The site on the bacterial toxin Y4kP posed a problem of mixed chemistry. Its largely helical surface set aliphatic side chains beside acidic ones, with a tryptophan on a nearby strand. An antibody Fv had to cover nonpolar groups there while leaving the carboxylates either in water or with suitable partners.

Target: MQLKWTDLAVTDLEKIEVHIAQENSPTVAIDVVINIIDSSHLILSEHPRAGRQGRLKNTRELVINGLPFIVIYRENIITNCIEILRVLHDAQQWPNAD

Starting Fv: VH: QVQLVQSGAEVKKPGASVKVSCKASGYTFTDYFMHWVRQAPGQGLEWMGRIDPLNGYAKYAPRLQDRVTMTRDTSTSTVYMELSSLRSEDTAVYYCARARLGSMAYWGQGTTVTVSS VL: DVVMTQSPLSLPVTLGQPASISCKSSQSLLRGKTVNALNWFQQRPGQSPRRLIYWASRLDSGVPDRFSGSGSGTDFTLKISRVEAEDVGVYYCMQNVNGLATFGQGTRLEIK

Here is the predicted structure of the unmutated complex.
Amino acid sequence: MQLKWTDLAVTDLEKIEVHIAQENSPTVAIDVVINIIDSSHLILSEHPRAGRQGRLKNTRELVINGLPFIVIYRENIITNCIEILRVLHDAQQWPNAD
Amino acid sequence: QVQLVQSGAEVKKPGASVKVSCKASGYTFTDYFMHWVRQAPGQGLEWMGRIDPLNGYAKYAPRLQDRVTMTRDTSTSTVYMELSSLRSEDTAVYYCARARLGSMAYWGQGTTVTVSS
Amino acid sequence: DVVMTQSPLSLPVTLGQPASISCKSSQSLLRGKTVNALNWFQQRPGQSPRRLIYWASRLDSGVPDRFSGSGSGTDFTLKISRVEAEDVGVYYCMQNVNGLATFGQGTRLEIK
């Protein structure tokens, strides 16, 4: 089963990269982003229901082991893929209408 | 918005050096690698190296390592690429490019360097 | 050094038809378990390069969805489902698996 990353999810990854680069270095930041992507692909392609039931209807949430990040996703059975909707820090408010 | 604005065109003689600048704006300068890529007339792209503007450490393409130096000035958010012992084959357009998620996502406008006797 | 080999080097295409460009590396571009450090760039005549695709298959923002990338390890493909006049230019693959980047030779796409 293939993973498809939405533009919002890619933007979330860019924000994570910036945040980690400010706390550590650009090298550490890209390694963290790669870890998020690798964990999502390895777990969800084989176990699309591994994440807990999400706060939004028809979504699931995968907690990334060892990192404070949550991957928000859904299974699209029509296209036979996993859609990665957001990647958020686990302390972030979501889904918040602002 | 991310902007990379490079210094103007240069004409140099063989054996001289050239120093091209790239001023960054629209983001936190030290958060991302800056790459340099050149393109000789009618030729493909050649990666020259990259610098981490946080600490000034650079990696260079092995082919250019003995002639290229990359530096930065954090107070002006500017990176520099200096190429020494210029030869006619160094005639090219030189680009700076900022990294984002894996590679060079934002590119400067290019700086033409002409090396002629 | 990781050598990147593109084929074809010249690609004349009829407007509205698909195009496919191959990129092969001398070494695996897999970083970690799932990320391939392979990128695609487009350079239109007289312009700076533009990134189209990063990590082998991810479209950059603002890139039309008629572009797609695929492949893993050493073999990668850029596809355009329906070529438009604005797609004329040179396409480059690039790898940066170990922090040292190398480009392919480029593929010049032209409308027949």

Nothing was measured at the bench; both structures and binding effects were computed predictions. Each mutant was made from the best design so far, called the reference, and compared with it. Binder residues carry the prefix VH or VL, and all others belong to the target. Numbering is sequential along each chain and follows no antibody scheme.

## Mutant 1: VH L101V

The prediction was that VH L101V, if tested, should come out behind the starting reference. In CDR-H3, the leucine's backbone had formed a hydrogen bond to E17. The valine mutant could not be placed reliably on the target, so its contacts offered no explanation. Leucine was retained.

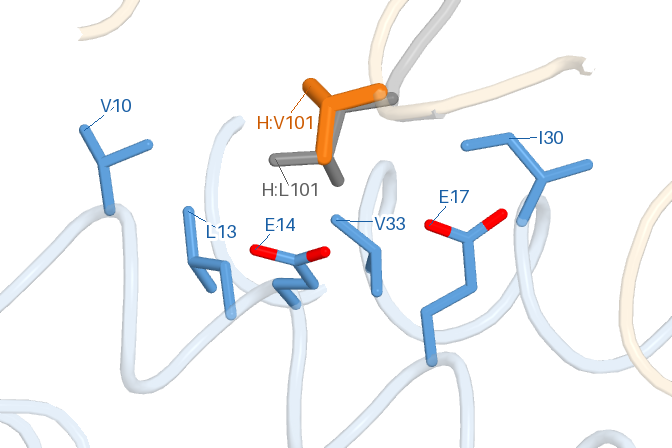
VH L101V laid onto the earlier pose near L13, E14 and E17, with the old side chain gray, the new one orange and target residues blue. The close-ups each come from a single predicted structure, whose polar contacts are dashed; only those that persist from model to model count as bonds in the text.

## Mutant 2: VH D52Y

The complex bearing VH D52Y was predicted to be far tighter than that of the reference. Both residues at this CDR-H2 position lay against P26, but an aromatic face probably suited the nonpolar proline ring better than a carboxylate did. The pose also shifted: VH D31 reached V18, and VH Y32 met E14 and hydrogen-bonded to it. Part of the gain may therefore have arisen in CDR-H1. This mutant became the reference.

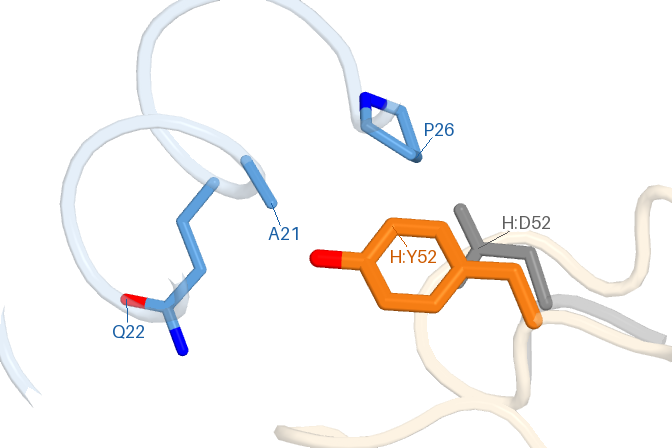
VH D52Y near A21, Q22 and P26, with the old binder laid onto the new pose.

## Mutant 3: VH Y32F

The VH Y32F mutant was built from the new reference and was computed to be much the weaker binder. Phenylalanine preserved this CDR-H1 ring's contacts with E14 and V18 but lacked the hydroxyl that bonded to E14. A partly covered carboxylate needs donors in place of water, which plausibly explained the cost. Tyrosine stayed.

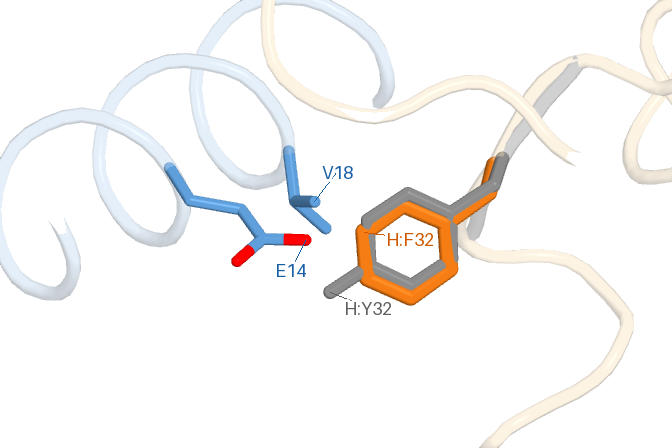
VH Y32F beside E14 and V18.

## Mutant 4: VH F33H and VH G102E

Together, VH F33H and VH G102E were predicted to enhance affinity over the reference. Histidine in CDR-H1 rested on P26 as phenylalanine had. Glutamate in CDR-H3 lay against I30, presumably through its methylenes, where glycine had only grazed it. A contact with D38 also passed from VL K33 to VL T34. Covering I30 may have helped, but neither swap was tried alone, so the credit belonged to the pair. Both were carried forward.

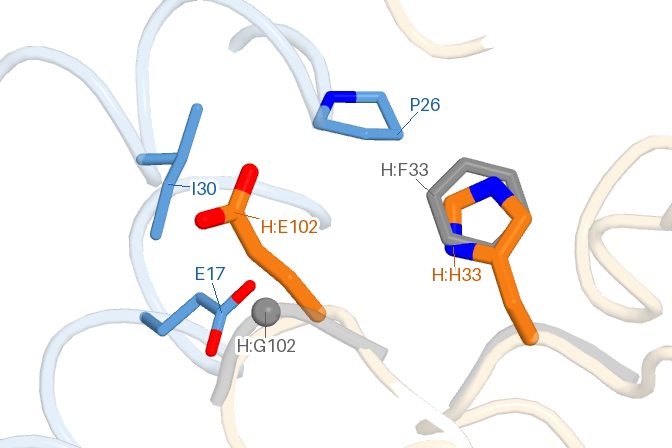
VH F33H and VH G102E with E17, P26 and I30.

## Mutant 5: VL R58W

From the modelling, it seemed that VL R58W left affinity higher. Arginine at this CDR-L2 position had touched only W5, whereas tryptophan spanned W5, V10, L13 and I37. The broad indole probably suited this nonpolar patch, where strand met helices, better than a flexible, charged chain. Although VL R31 lost contact with I30, the mutant became the reference.

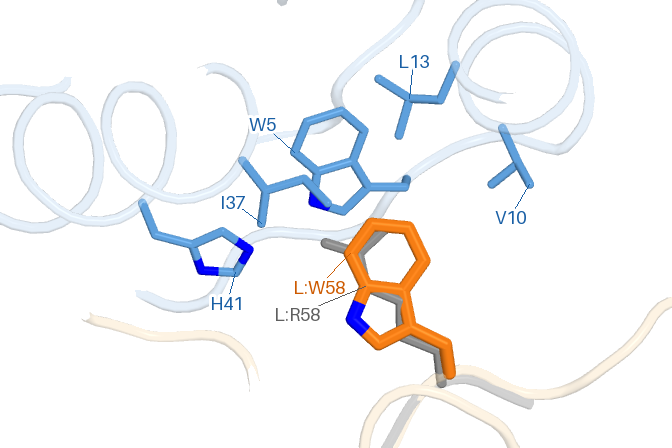
VL R58W among W5, V10, L13, I37 and H41.

## Mutant 6: VL K33Y

If put to the test, VL K33Y was expected to finish level with the reference. Like lysine, tyrosine at this CDR-L1 position touched L42 and bonded to D38 through its backbone, an interaction that requires no particular side chain. It gained packing against D38 while VL T34 lost it, apparently an even exchange. The swap was not adopted.

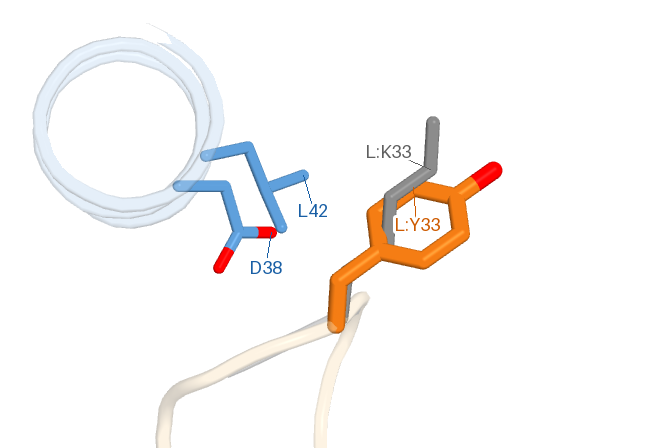
VL K33Y beside D38 and L42.

## Mutant 7: VL K33N

With VL K33N, the modelled complex was about as tight as the reference. Asparagine also kept the backbone bond to D38 and the contact with L42, and took over the packing against D38 from VL T34. Similar results for cationic, aromatic and small polar residues suggested that lysine's charge added little, despite the nearby acid. The reference was unchanged.

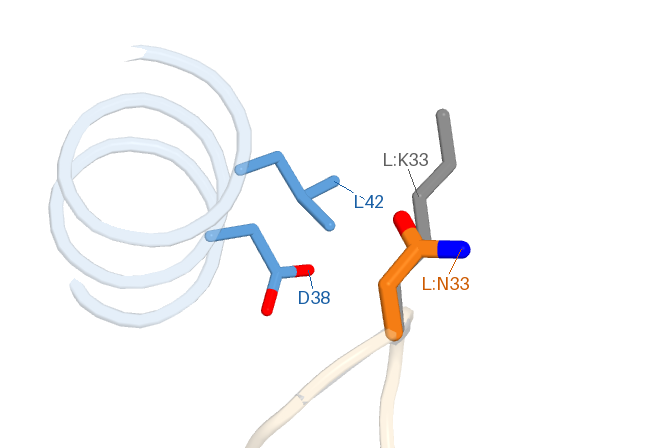
VL K33N with D38 and L42.

## Mutant 8: VH E102F

Built from the same reference, VH E102F was computed to bind neither more strongly nor more weakly. The ring reached beyond glutamate's partner, I30, to E17, A29 and V33. The backbone of VH L101 also bonded to E17, and VL R31 formed a salt bridge with the target's D31. The contacts did not explain why this richer interface brought no advantage. Glutamate remained.

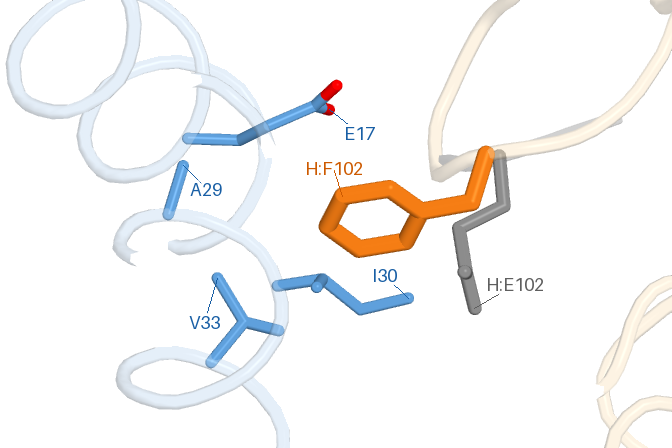
VH E102F among E17, A29, I30 and V33.

## Mutant 9: VL R31N

VL R31N appeared to leave predicted affinity where it was. The CDR-L1 arginine had rested against I34, while the shorter asparagine only brushed I30 and I34. That packing seemed dispensable, perhaps because VL V35 also covered I34. Arginine was kept.

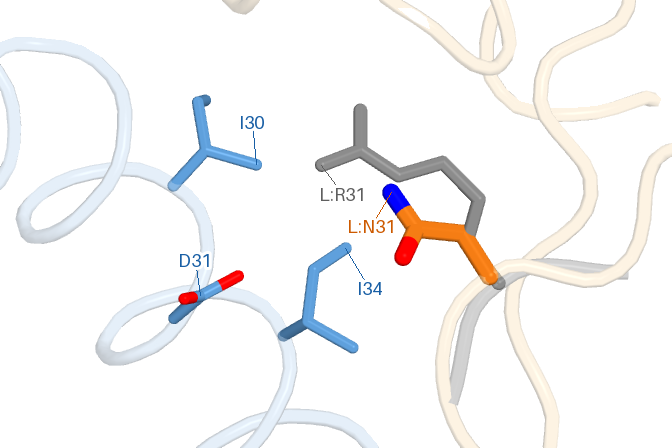
VL R31N near the target's I30, D31 and I34.

## Mutant 10: VL T34S

In a test, VL T34S was expected to come out even with the reference. Serine kept both the backbone and side-chain hydrogen bonds from this CDR-L1 position to D38. Threonine's packing against D38, H41 and L42 disappeared, as did that of VL K33 against L42. Those contacts apparently contributed little, and the reference stood.

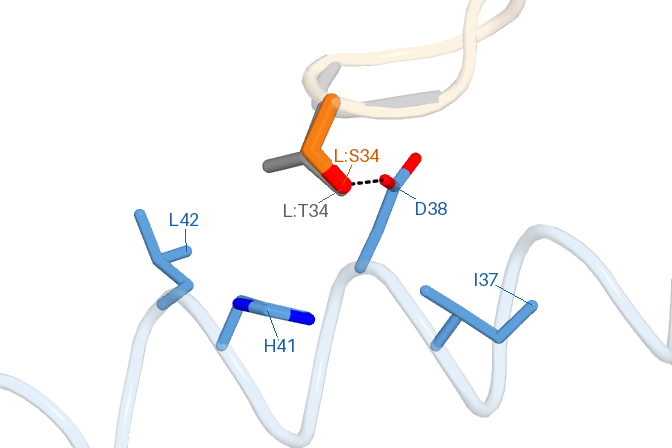
VL T34S near I37, D38, H41 and L42.

## Mutant 11: VH E102Y

The complex bearing VH E102Y was predicted to be about as stable as the reference. Tyrosine lay against I30 as glutamate had, and VL R31 gained a salt bridge to the target's D31. Since glutamate, phenylalanine and tyrosine fared alike, the position seemed to demand neither a charge nor a ring. The swap was set aside.

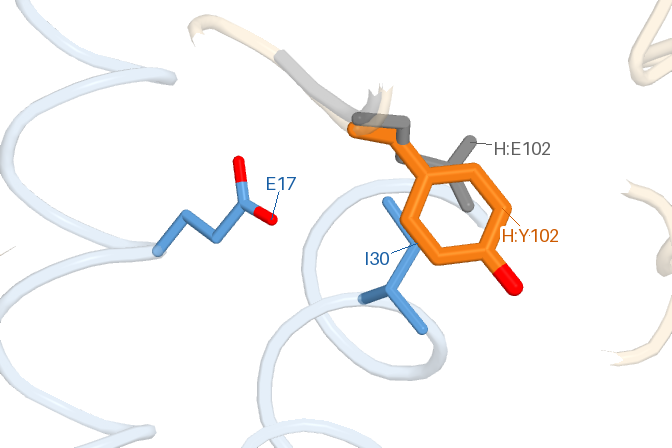
VH E102Y beside E17 and I30.

## Mutant 12: VH Y52W

The VH Y52W mutant, derived from the reference, was modelled as a binder of similar strength. Tryptophan maintained the contact with P26 and extended to A21. Either aromatic face seemed sufficient to cover the proline, with no evident need for the phenolic hydroxyl or benefit from a larger ring system. Tyrosine was retained.

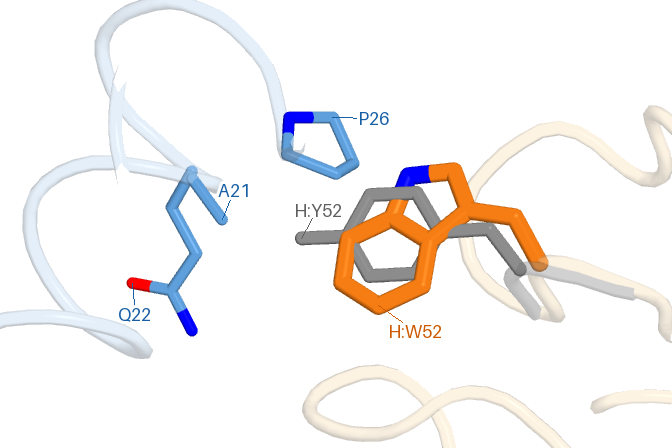
VH Y52W near A21, Q22 and P26.

## Mutant 13: VH Y52S and VH L101I

Compared with the reference, VH Y52S with VH L101I was predicted to reduce affinity sharply. Serine gave up P26 and found no lasting partner, and nearby VH L54 lost Q22. Isoleucine kept leucine's contact with E14 but not with L13. Uncovering the proline was one plausible cost. Branching at the beta carbon, shared with the earlier valine, was another, but the two could not be separated. Neither swap was kept.

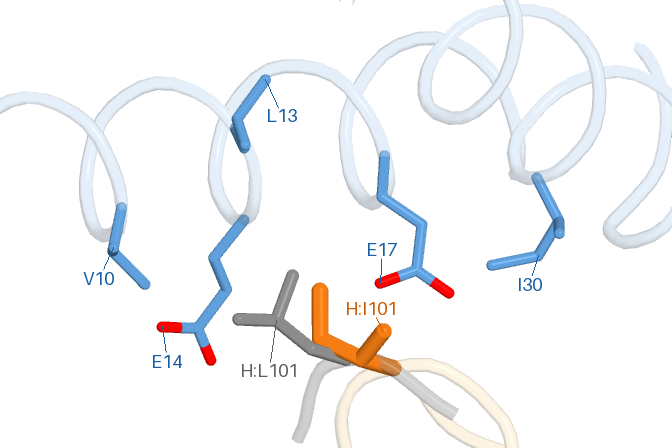
VH L101I among V10, L13, E14, E17 and I30.

## Mutant 14: VL T34G

The calculations suggested that VL T34G left affinity essentially unchanged. Glycine lost threonine's side-chain hydrogen bond and its packing against D38, H41 and L42, keeping only the backbone bond to D38. This hydroxyl thus seemed expendable, unlike that of VH Y32, although both bonded to a carboxylate. Threonine stayed in the reference.

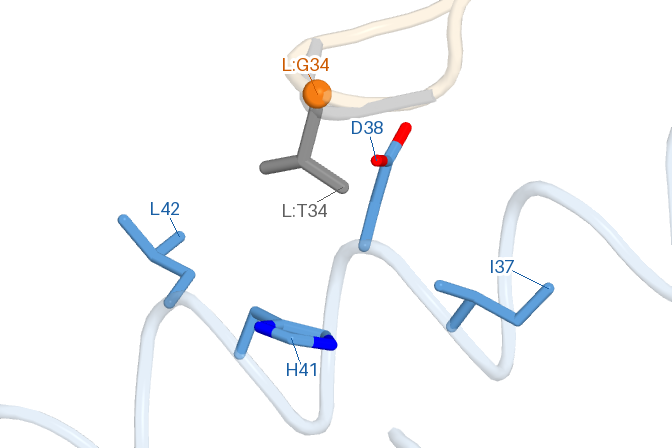
VL T34G near I37, D38, H41 and L42.

## Mutant 15: VL W58N

If tested, VL W58N was expected to fall far behind the reference. Asparagine scarcely reached W5 and lost V10, L13 and I37 altogether. A new hydrogen bond from VH R100 to T11 did not compensate. The small amide was probably both too short and too polar for the patch, and tryptophan was retained.

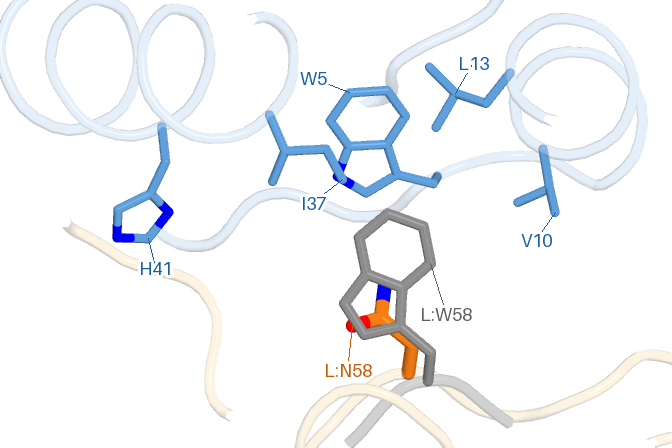
VL W58N with W5, V10, L13, I37 and H41.

## Mutant 16: VH Y52D and VL W58Y

The complex carrying VH Y52D and VL W58Y was computed to be far looser than the reference. Aspartate made only glancing contact with P26, while VH D31 lost V18 and VH Y32 lost both its bond to E14 and its packing there. The VL tyrosine touched W5 and hydrogen-bonded to it but missed V10, L13 and I37. VH L101 gained packing and a backbone bond with E17, evidently too little to offset the losses. Undoing the earlier VH swap probably accounted for some of the decline, and the share due to VL W58Y remained unknown. Both swaps were discarded.

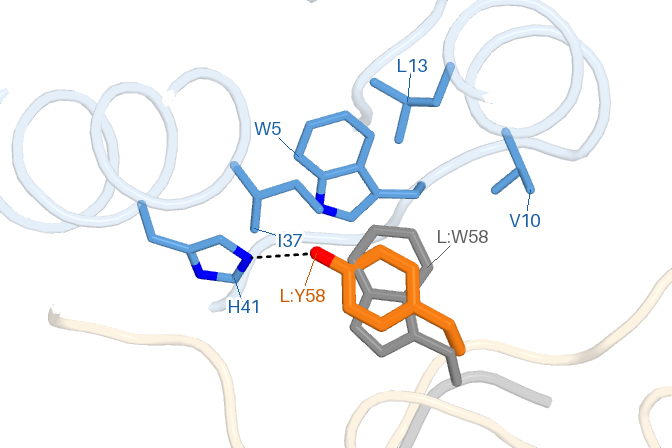
VL W58Y among W5, V10, L13, I37 and H41.

## The resulting Fv

The best design overall was mutant 5, which carried VH F33H, VH D52Y, VH G102E and VL R58W. Its interface was modelled with confidence, and it was predicted to bind far better than the starting Fv.

Final Fv: VH: QVQLVQSGAEVKKPGASVKVSCKASGYTFTDYHMHWVRQAPGQGLEWMGRIYPLNGYAKYAPRLQDRVTMTRDTSTSTVYMELSSLRSEDTAVYYCARARLESMAYWGQGTTVTVSS VL: DVVMTQSPLSLPVTLGQPASISCKSSQSLLRGKTVNALNWFQQRPGQSPRRLIYWASWLDSGVPDRFSGSGSGTDFTLKISRVEAEDVGVYYCMQNVNGLATFGQGTRLEIK

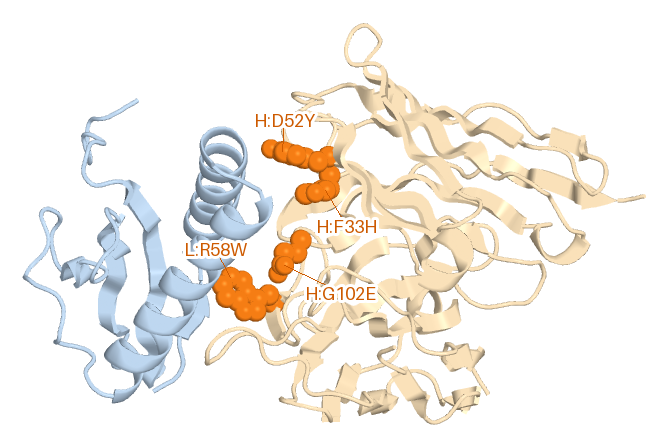
The whole final complex, with the target pale blue, the binder pale orange and side chains differing from the start as orange spheres.

## What the site favored

The predictions favored an interface carried by three aromatic side chains. VH 52 called for tyrosine or tryptophan over P26. VH 32 called for tyrosine, with its ring against V18 and its hydroxyl bonded to E14. VL 58 did best with tryptophan across W5, V10, L13 and I37. Around them, VH R98 and VH R100 formed salt bridges with E14, and VL W55 covered V33 and I37, though these residues were never varied.

Leucine was the best-supported choice at VH 101. VH H33 and VH E102 were favored as a pair, with phenylalanine or tyrosine serving equally at VH 102. VL 31, VL 33 and VL 34 tolerated every swap tried, and the last two always kept their backbone bonds to D38.

The predictions argued against small polar residues facing P26 or the W5 patch, against removing the hydroxyl that served E14 and, less firmly, against beta-branching at VH 101. Additional contacts alone did not ensure higher predicted affinity.